A binder for this aspartyl protease from a Euryarchaeota archaeon faces a mixed surface, where greasy and aromatic side chains lie among acidic and basic ones. The chemical problem is to cover the former without stranding the latter away from water. All structures and outcomes here come from computation, with no laboratory measurement behind them.

The target sequence is: MGLFKVRVRVFNLAQEQHGKEVELVVDTGATYPVIPRTLADELGIRPMEERTFTLADGSRLSRQMGWAGLSYDGRKMPSLVVLGEMEDIPLLGALALEGLGFEVDPVTKTLRPATQFLL

The starting design, a 63-residue helical minibinder, is: MEERIEEFARRLEAFLRKHPGDPRARALGRQLGAQFEENLPNVTDADMDTYFQVLAFLEREYQ

Folding the sequences together gives this model.
């Protein structure tokens, strides 16, 4: 399966004009988006909570969480996001897809507006 | 601080009542509320600033 990426604008909820586009890998298996910690710092997105995740191999890792704005194709939402370390892949996860109102088209490898079936 | 906590809780509850059939609005408001409740014992003014910012954004976006 080839990589499926989309460009999403990440922004500061208090200063919506302060934002930057980033490529995120679409991963419906991830609950939360993952954005680079360095981008979050640049945009003034505060770490507010440490959360521990159990990986598939049973190991554990901890990451900070924060609230960011996300914008894609004229739709926007506030989202709890993982502030990812350098080794993490930036991801667009299931809650953000749902909140923005998009679904994955696996044939074309694009996002499309959610259909009647999902509503 | 206690007044800020009470005001936030009241506004969040009002937001959730206003959008009972919107699953996106409910999901986001519930996520915000869960984090707020979990952090209450150690909540700071900066945390409350963020919580109010998120809620204000929700209130604008899901009128």
């Amino acid at each position: 399966m080839g990589l499926f990426k989309v460009r999403v604008r990440v922004f500061n909820l208090a200063q919506e004009q302060h934002g930057k586009e980033v490529e995120l890998v679409v991963d419906t298996g991830a609950t939360y988006p993952v954005i680079p910690r360095t981008l979050a710092d640049e945009l003034g997105i505060r770490p507010m909570e440490e959360r521990t995740f159990t990986l598939a191999d049973g190991s554990r890792l901890s990451r900070q969480m924060g609230w960011a704005g996300l914008s894609y194709d004229g739709r926007k939402m506030p989202s709890l996001v993982v502030l990812g370390e350098m080794e993490d892949i930036p991801l667009l996860g299931a809650l953000a897809l749902e909140g923005l109102g998009f679904e994955v088209d696996p044939v074309t490898k694009t996002l499309r507006p959610a259909t009647q079936f999902l509503l | 601080m206690e007044e800020r906590i009470e005001e936030f809780a009241r506004r969040l509850e009002a937001f959730l009542r206003k959008h009972p059939g919107d699953p996106r609005a409910r999901a986001l408001g519930r996520q915000l509320g869960a984090q707020f409740e979990e952090n209450l014992p150690n909540v700071t003014d900066a945390d409350m600033d963020t919580y109010f910012q998120v809620l204000a954004f929700l209130e604008r976006e899901y009128q």

Each mutant is compared with the parent sequence, meaning the best design so far. Substitutions are always in the binder.

Does Q31R compromise predicted binding? Gln31, on binder helix 2, only grazes target Tyr32, Trp67, Leu80 and Leu95.

Result: No, predicted binding improves, and Q31R is carried forward. Arg31 lies against target Leu95, hydrogen-bonds to its backbone and forms a salt bridge with Glu98. Length and positive charge probably both help.

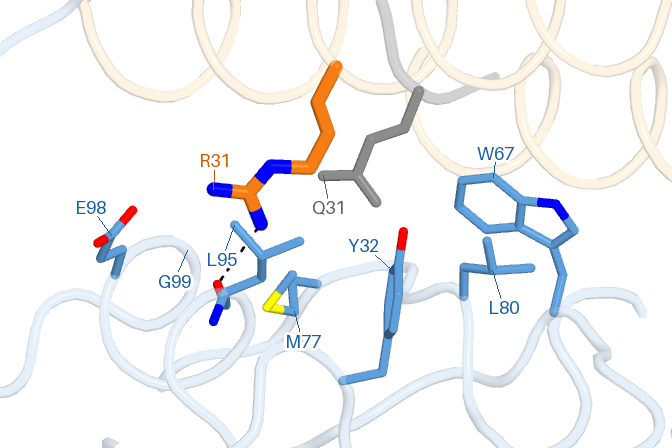
Q31R near target Leu95 and Glu98, with the old side chain gray, the new one orange and target residues blue. The close-ups each come from a single predicted structure, whose polar contacts are dashed; the text goes by what most predictions agree on, which may be fewer bonds.

What does Q53Y do to binding? Gln53, on binder helix 3, rests against target Ala14.

Result: Predicted binding falls sharply. The binder adopts a different pose, with no lasting contact for Tyr53. The ring may not fit the original arrangement.

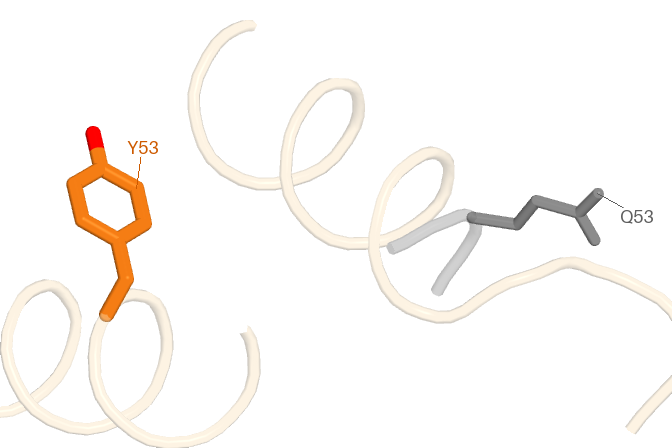
Q53Y, with the old binder laid onto the new pose and no target residue close enough to draw.

Are R24Y, R26Q, L58D and R60Y together bad news? Binder Arg24 hydrogen-bonds to the backbone of target Lys76 and Gly99, while Arg26 has no regular partner. Binder Leu58 touches target Pro78, and Arg60 engages the target's Leu13 backbone and Glu16.

Result: Yes, predicted binding is far weaker. The pose shifts, and although Tyr24 finds contacts around target Met77 and Leu95, Asp58 and Tyr60 lose theirs. No single substitution can be blamed.

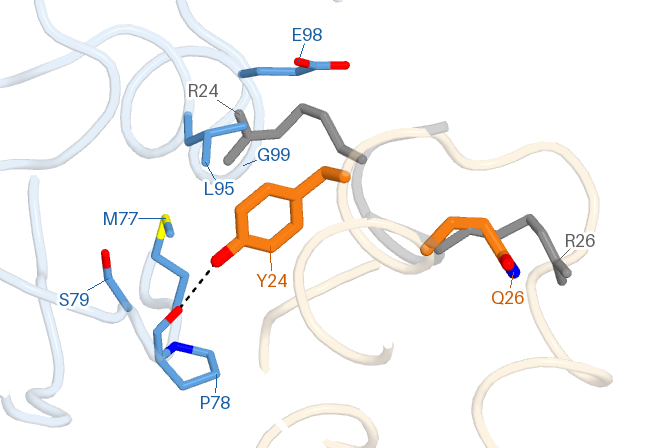
R24Y and R26Q near target Met77, Pro78 and Leu95, with the old binder laid onto the new pose.

Does L58E alone compromise binding? Leu58, on helix 3, leans on target Pro78.

Result: Yes, the prediction worsens. Glu58 still reaches Pro78, but binder Arg31 loses its hydrogen bond and salt bridge. A carboxylate is probably a poor partner for the nonpolar proline ring.

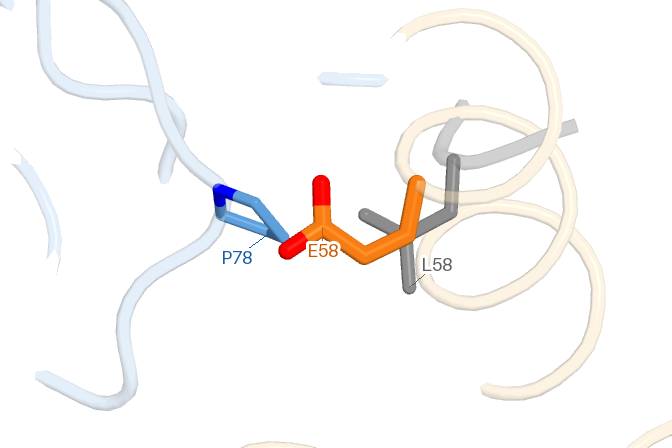
L58E beside target Pro78.

What follows from combining R26A, R31F, R60L and E61H? Binder Arg26 is free, Arg31 holds target Leu95 and Glu98, Arg60 holds Leu13 and Glu16, and Glu61 pairs with Lys76.

Result: Predicted binding is about unchanged, so the parent sequence stays. Leu60 loses contact, but Phe31 nestles against target Trp67, Leu80 and Leu95, and His61 hydrogen-bonds to Glu16. These gains may offset the lost salt bridges.

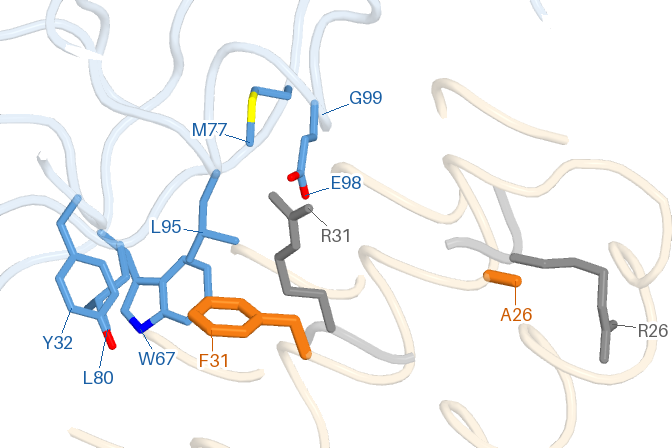
R31F and R26A, with target Trp67, Leu80, Leu95 and Glu98.

Is L28I bad news? Leu28, on helix 2, sits against target Met77.

Result: Yes, modelled binding weakens. Ile28 adds target Pro78, but binder Arg24 and Arg31 lose their hydrogen bonds to the target backbone. Isoleucine's branching may nudge the helix in this background.

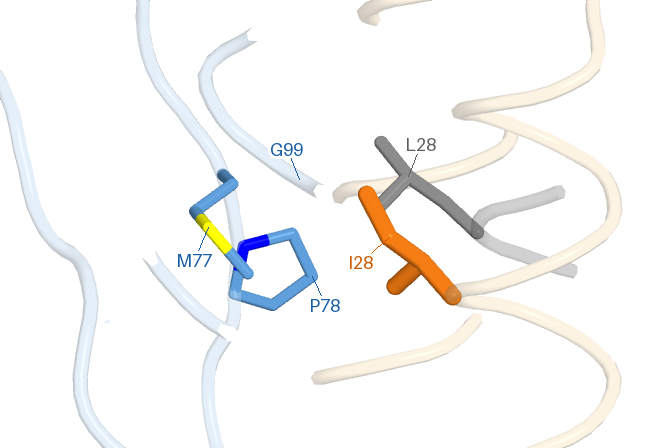
L28I near target Met77, Pro78 and Gly99.

Do R31F, E37D, V54A and E61Y compromise binding? Binder Arg31 engages target Leu95 and Glu98, and Glu37 has no stable contact. Binder Val54 fits against target Leu13, Trp67 and Pro78, and Glu61 pairs with Lys76.

Result: Yes, predicted binding drops. Tyr61 hydrogen-bonds to the backbone of target Lys76, but Phe31 and Ala54 hardly reach the surface. Looser packing is a plausible cause, though the effects cannot be separated.

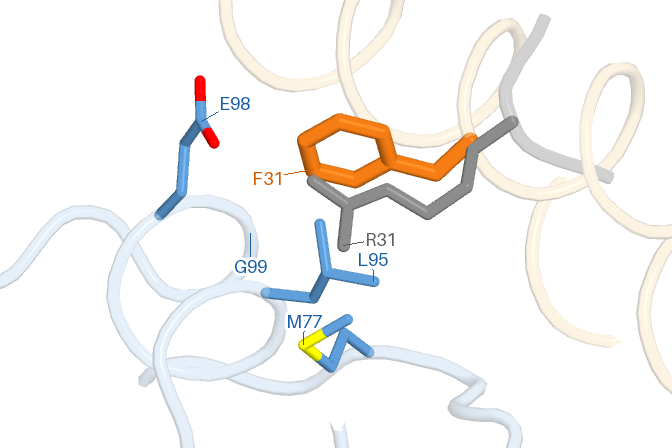
R31F near target Leu95 and Glu98.

How does R31D affect binding? It reverses the charge of the arginine that grips target Leu95 and Glu98.

Result: Predicted binding is reduced. Asp31 makes no sustained contact, probably because it is short and shares the negative charge of target Glu98.

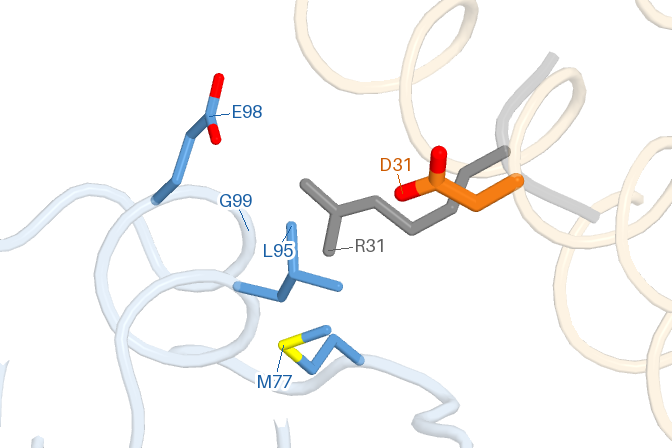
R31D near target Leu95 and Glu98.

Is R24W bad news? Arg24, on helix 2, hydrogen-bonds to the backbone of target Lys76 and Gly99.

Result: Yes, the prediction is poorer. Trp24 lies across target Gly99, Leu100 and Gly101, packing that apparently does not repay the lost hydrogen bonds.

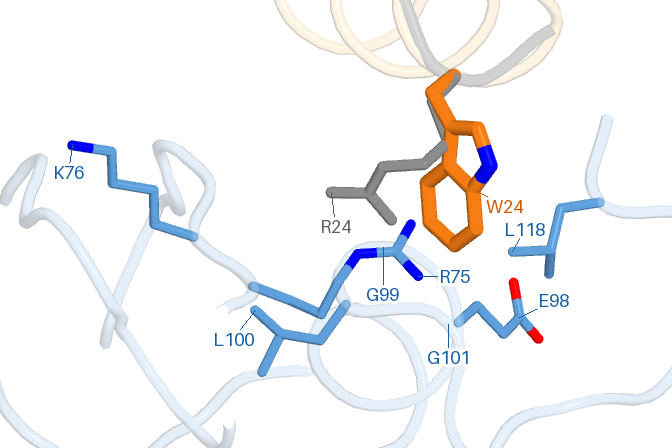
R24W near target Lys76, Gly99, Leu100 and Gly101.

Does D47F compromise binding? Asp47, on helix 3, forms a salt bridge with target Arg46 and touches Met48.

Result: Yes, predicted binding suffers badly. Phe47 keeps the Met48 contact but cannot pair with Arg46, suggesting that the charge matters here.

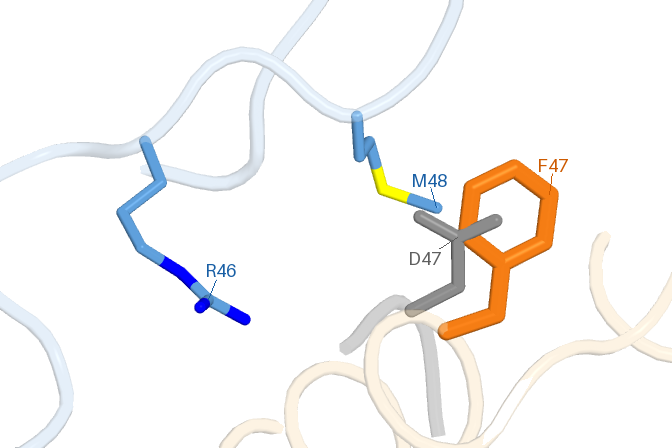
D47F beside target Arg46 and Met48.

What is the consequence of V54W? Val54, midway along helix 3, meets target Leu13, Trp67 and Pro78.

Result: Predicted binding is greatly reduced. Trp54 also reaches target Phe11, Ala68 and Gly69, but binder Gln53, Phe57 and Arg60 lose contacts with the loop from Leu13 to Glu16. The bulky ring probably props the helix away, so touching more residues need not mean fitting better.

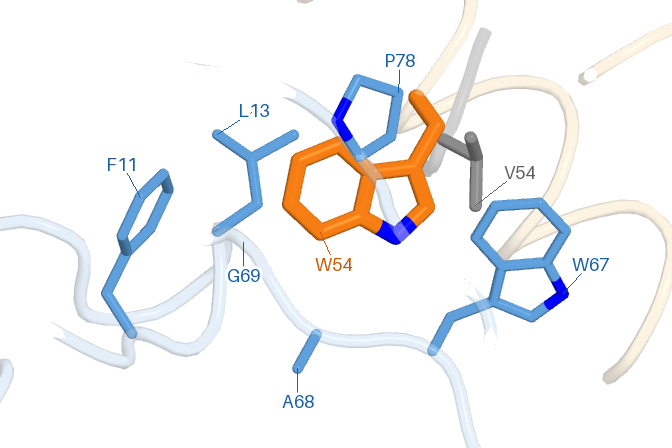
V54W among target Phe11, Leu13, Trp67 and Pro78.

Is V54Y bad news? It replaces the same valine, set against target Leu13, Trp67 and Pro78.

Result: Yes, the prediction is far worse, and no reliable pose emerges. There are no contacts to interpret, but crowding would fit both aromatic substitutions.

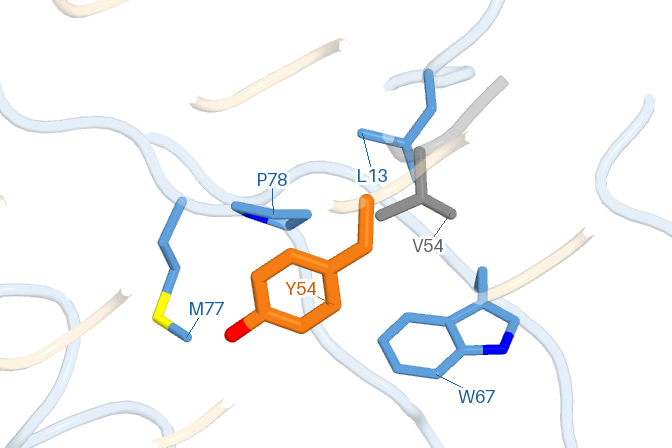
V54Y with target Leu13, Trp67, Met77 and Pro78.

Does Q35H compromise binding? Gln35, on helix 2, hydrogen-bonds to target Arg51 and touches Trp67 and Leu80.

Result: No, predicted binding improves, and Q35H joins the parent sequence. His35 keeps that packing and hydrogen-bonds to target Glu49 and Trp67. A flat, polar ring seems well suited to this border between aromatic and charged residues.

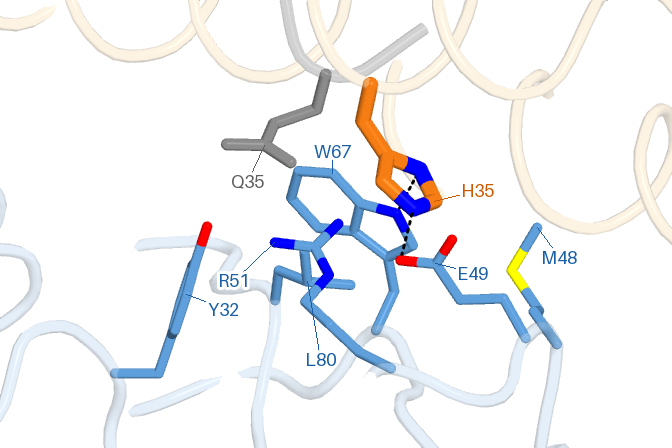
Q35H near target Glu49, Arg51, Trp67 and Leu80.

What does E61Y do by itself? Glu61, near the end of helix 3, lies against target Lys76.

Result: Predicted binding is essentially unaltered, and the substitution is not kept. Tyr61 touches Lys76 and hydrogen-bonds to its backbone, while binder Phe57 loses contact with target Glu16, perhaps an even trade.

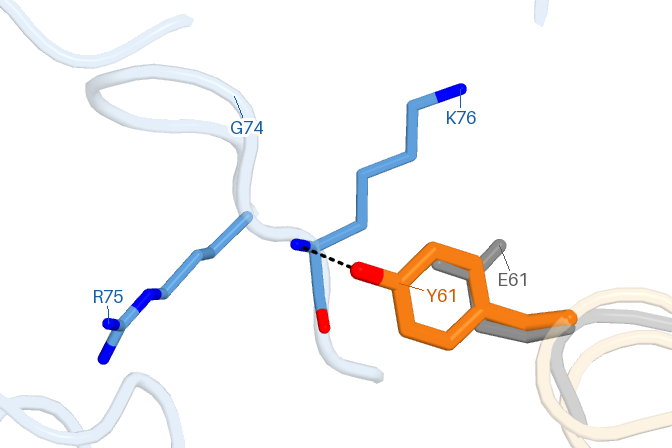
E61Y beside target Gly74, Arg75 and Lys76.

Are D22N, A27L, N39K and E61Y together bad news? Binder Asp22, in a loop, and Ala27, on helix 2, have no consistent partners. Binder Asn39 just brushes target Met48, and Glu61 touches Lys76.

Result: No, predicted binding improves, and this mutant becomes the parent sequence. Leu27 reaches target Glu98, Lys39 lies against Met48 and Tyr61 again engages Lys76, while Asn22 stays free. Since E61Y alone changes little, the added packing along helix 2 may contribute, but no substitution can claim the gain.

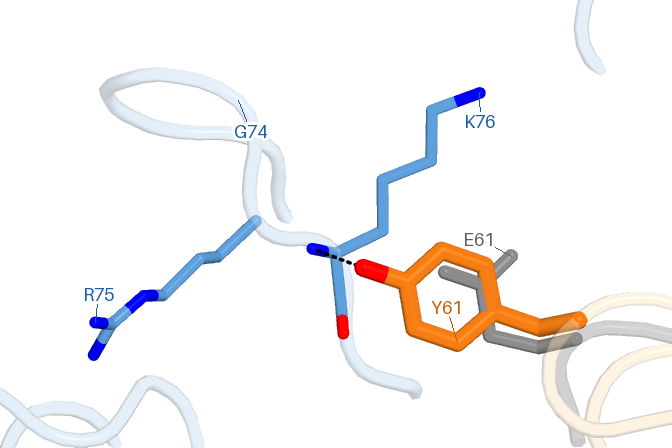
E61Y with target Gly74, Arg75 and Lys76.

Do D47W, Y51V, Q53W and Y61Q compromise binding? On helix 3, Asp47 pairs with target Arg46, Asp47 and Tyr51 touch target Met48, Gln53 touches Ala14, and Tyr61 engages Lys76.

Result: Yes, modelled binding declines. Both tryptophans make contacts, but the salt bridge to target Arg46 disappears, Val51 scarcely reaches Met48, and Gln61 keeps only the backbone hydrogen bond. The missing salt bridge echoes D47F, though any of these losses could matter.

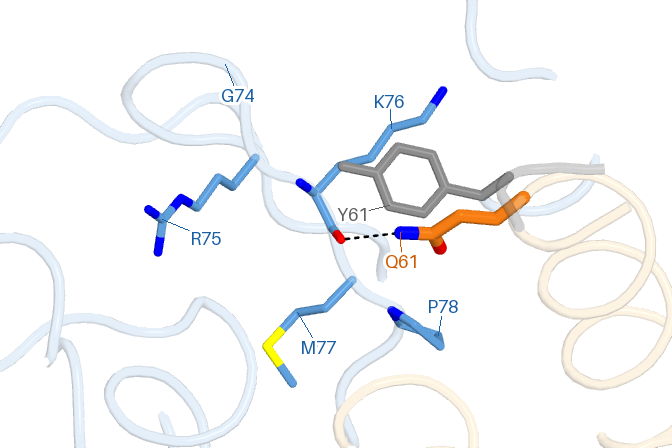
Y61Q near target Arg75, Lys76 and Met77.

How does L28I fare in the current parent sequence? Leu28 still rests on target Met77.

Result: Predicted binding is about the same, and leucine stays. Ile28 touches target Met77, Pro78 and Gly99, this time with no losses elsewhere. Its effect apparently depends on the surrounding sequence.

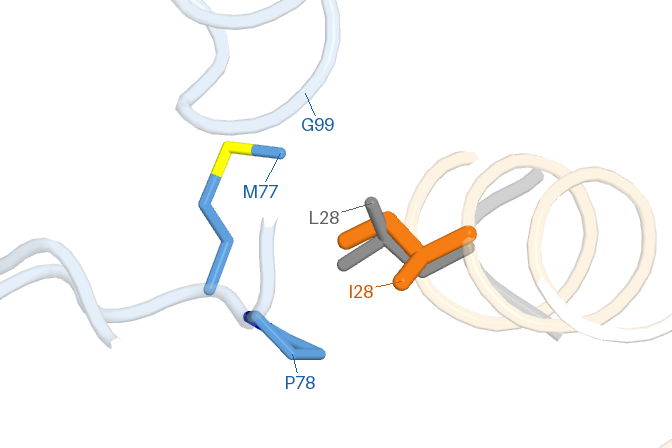
L28I beside target Met77, Pro78 and Gly99.

The best design carries D22N, A27L, Q31R, Q35H, N39K and E61Y. It has a confidently modelled interface and is predicted to bind far better than the start.

Its sequence is: MEERIEEFARRLEAFLRKHPGNPRARLLGRRLGAHFEEKLPNVTDADMDTYFQVLAFLERYYQ

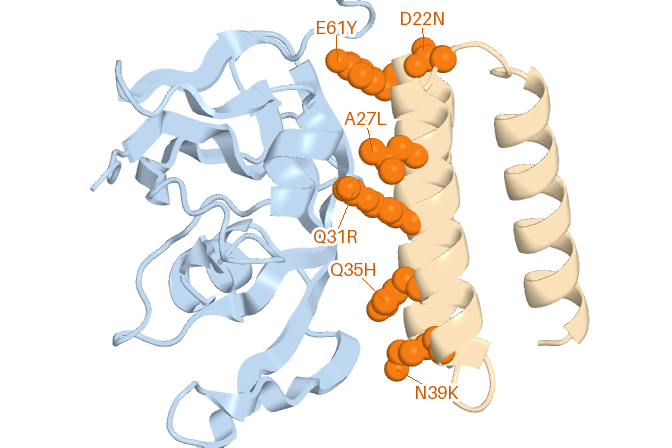
The final complex, with the target pale blue, the binder pale orange and side chains that differ from the start as orange spheres.

What does this target want? The predictions favor a snug nonpolar center, with binder Leu28, Leu32, Val54, Phe57 and Leu58 covering target Trp67, Met77 and Pro78, although Leu32 and Phe57 are never varied here. Around it, they favor matched polar groups: binder Arg31 for target Leu95 and Glu98, His35 for Glu49 and Trp67, and Asp47 for Arg46. Binder Arg60 also pairs with target Glu16, while position 61 accepts glutamate or tyrosine. Leu27 and Lys39 extend the binder's packing, with support only as part of a group.

The predictions argue against large aromatics at binder position 54, acids at 31 or 58, tyrosine at 53, tryptophan at 24 and giving up the negative charge at 47.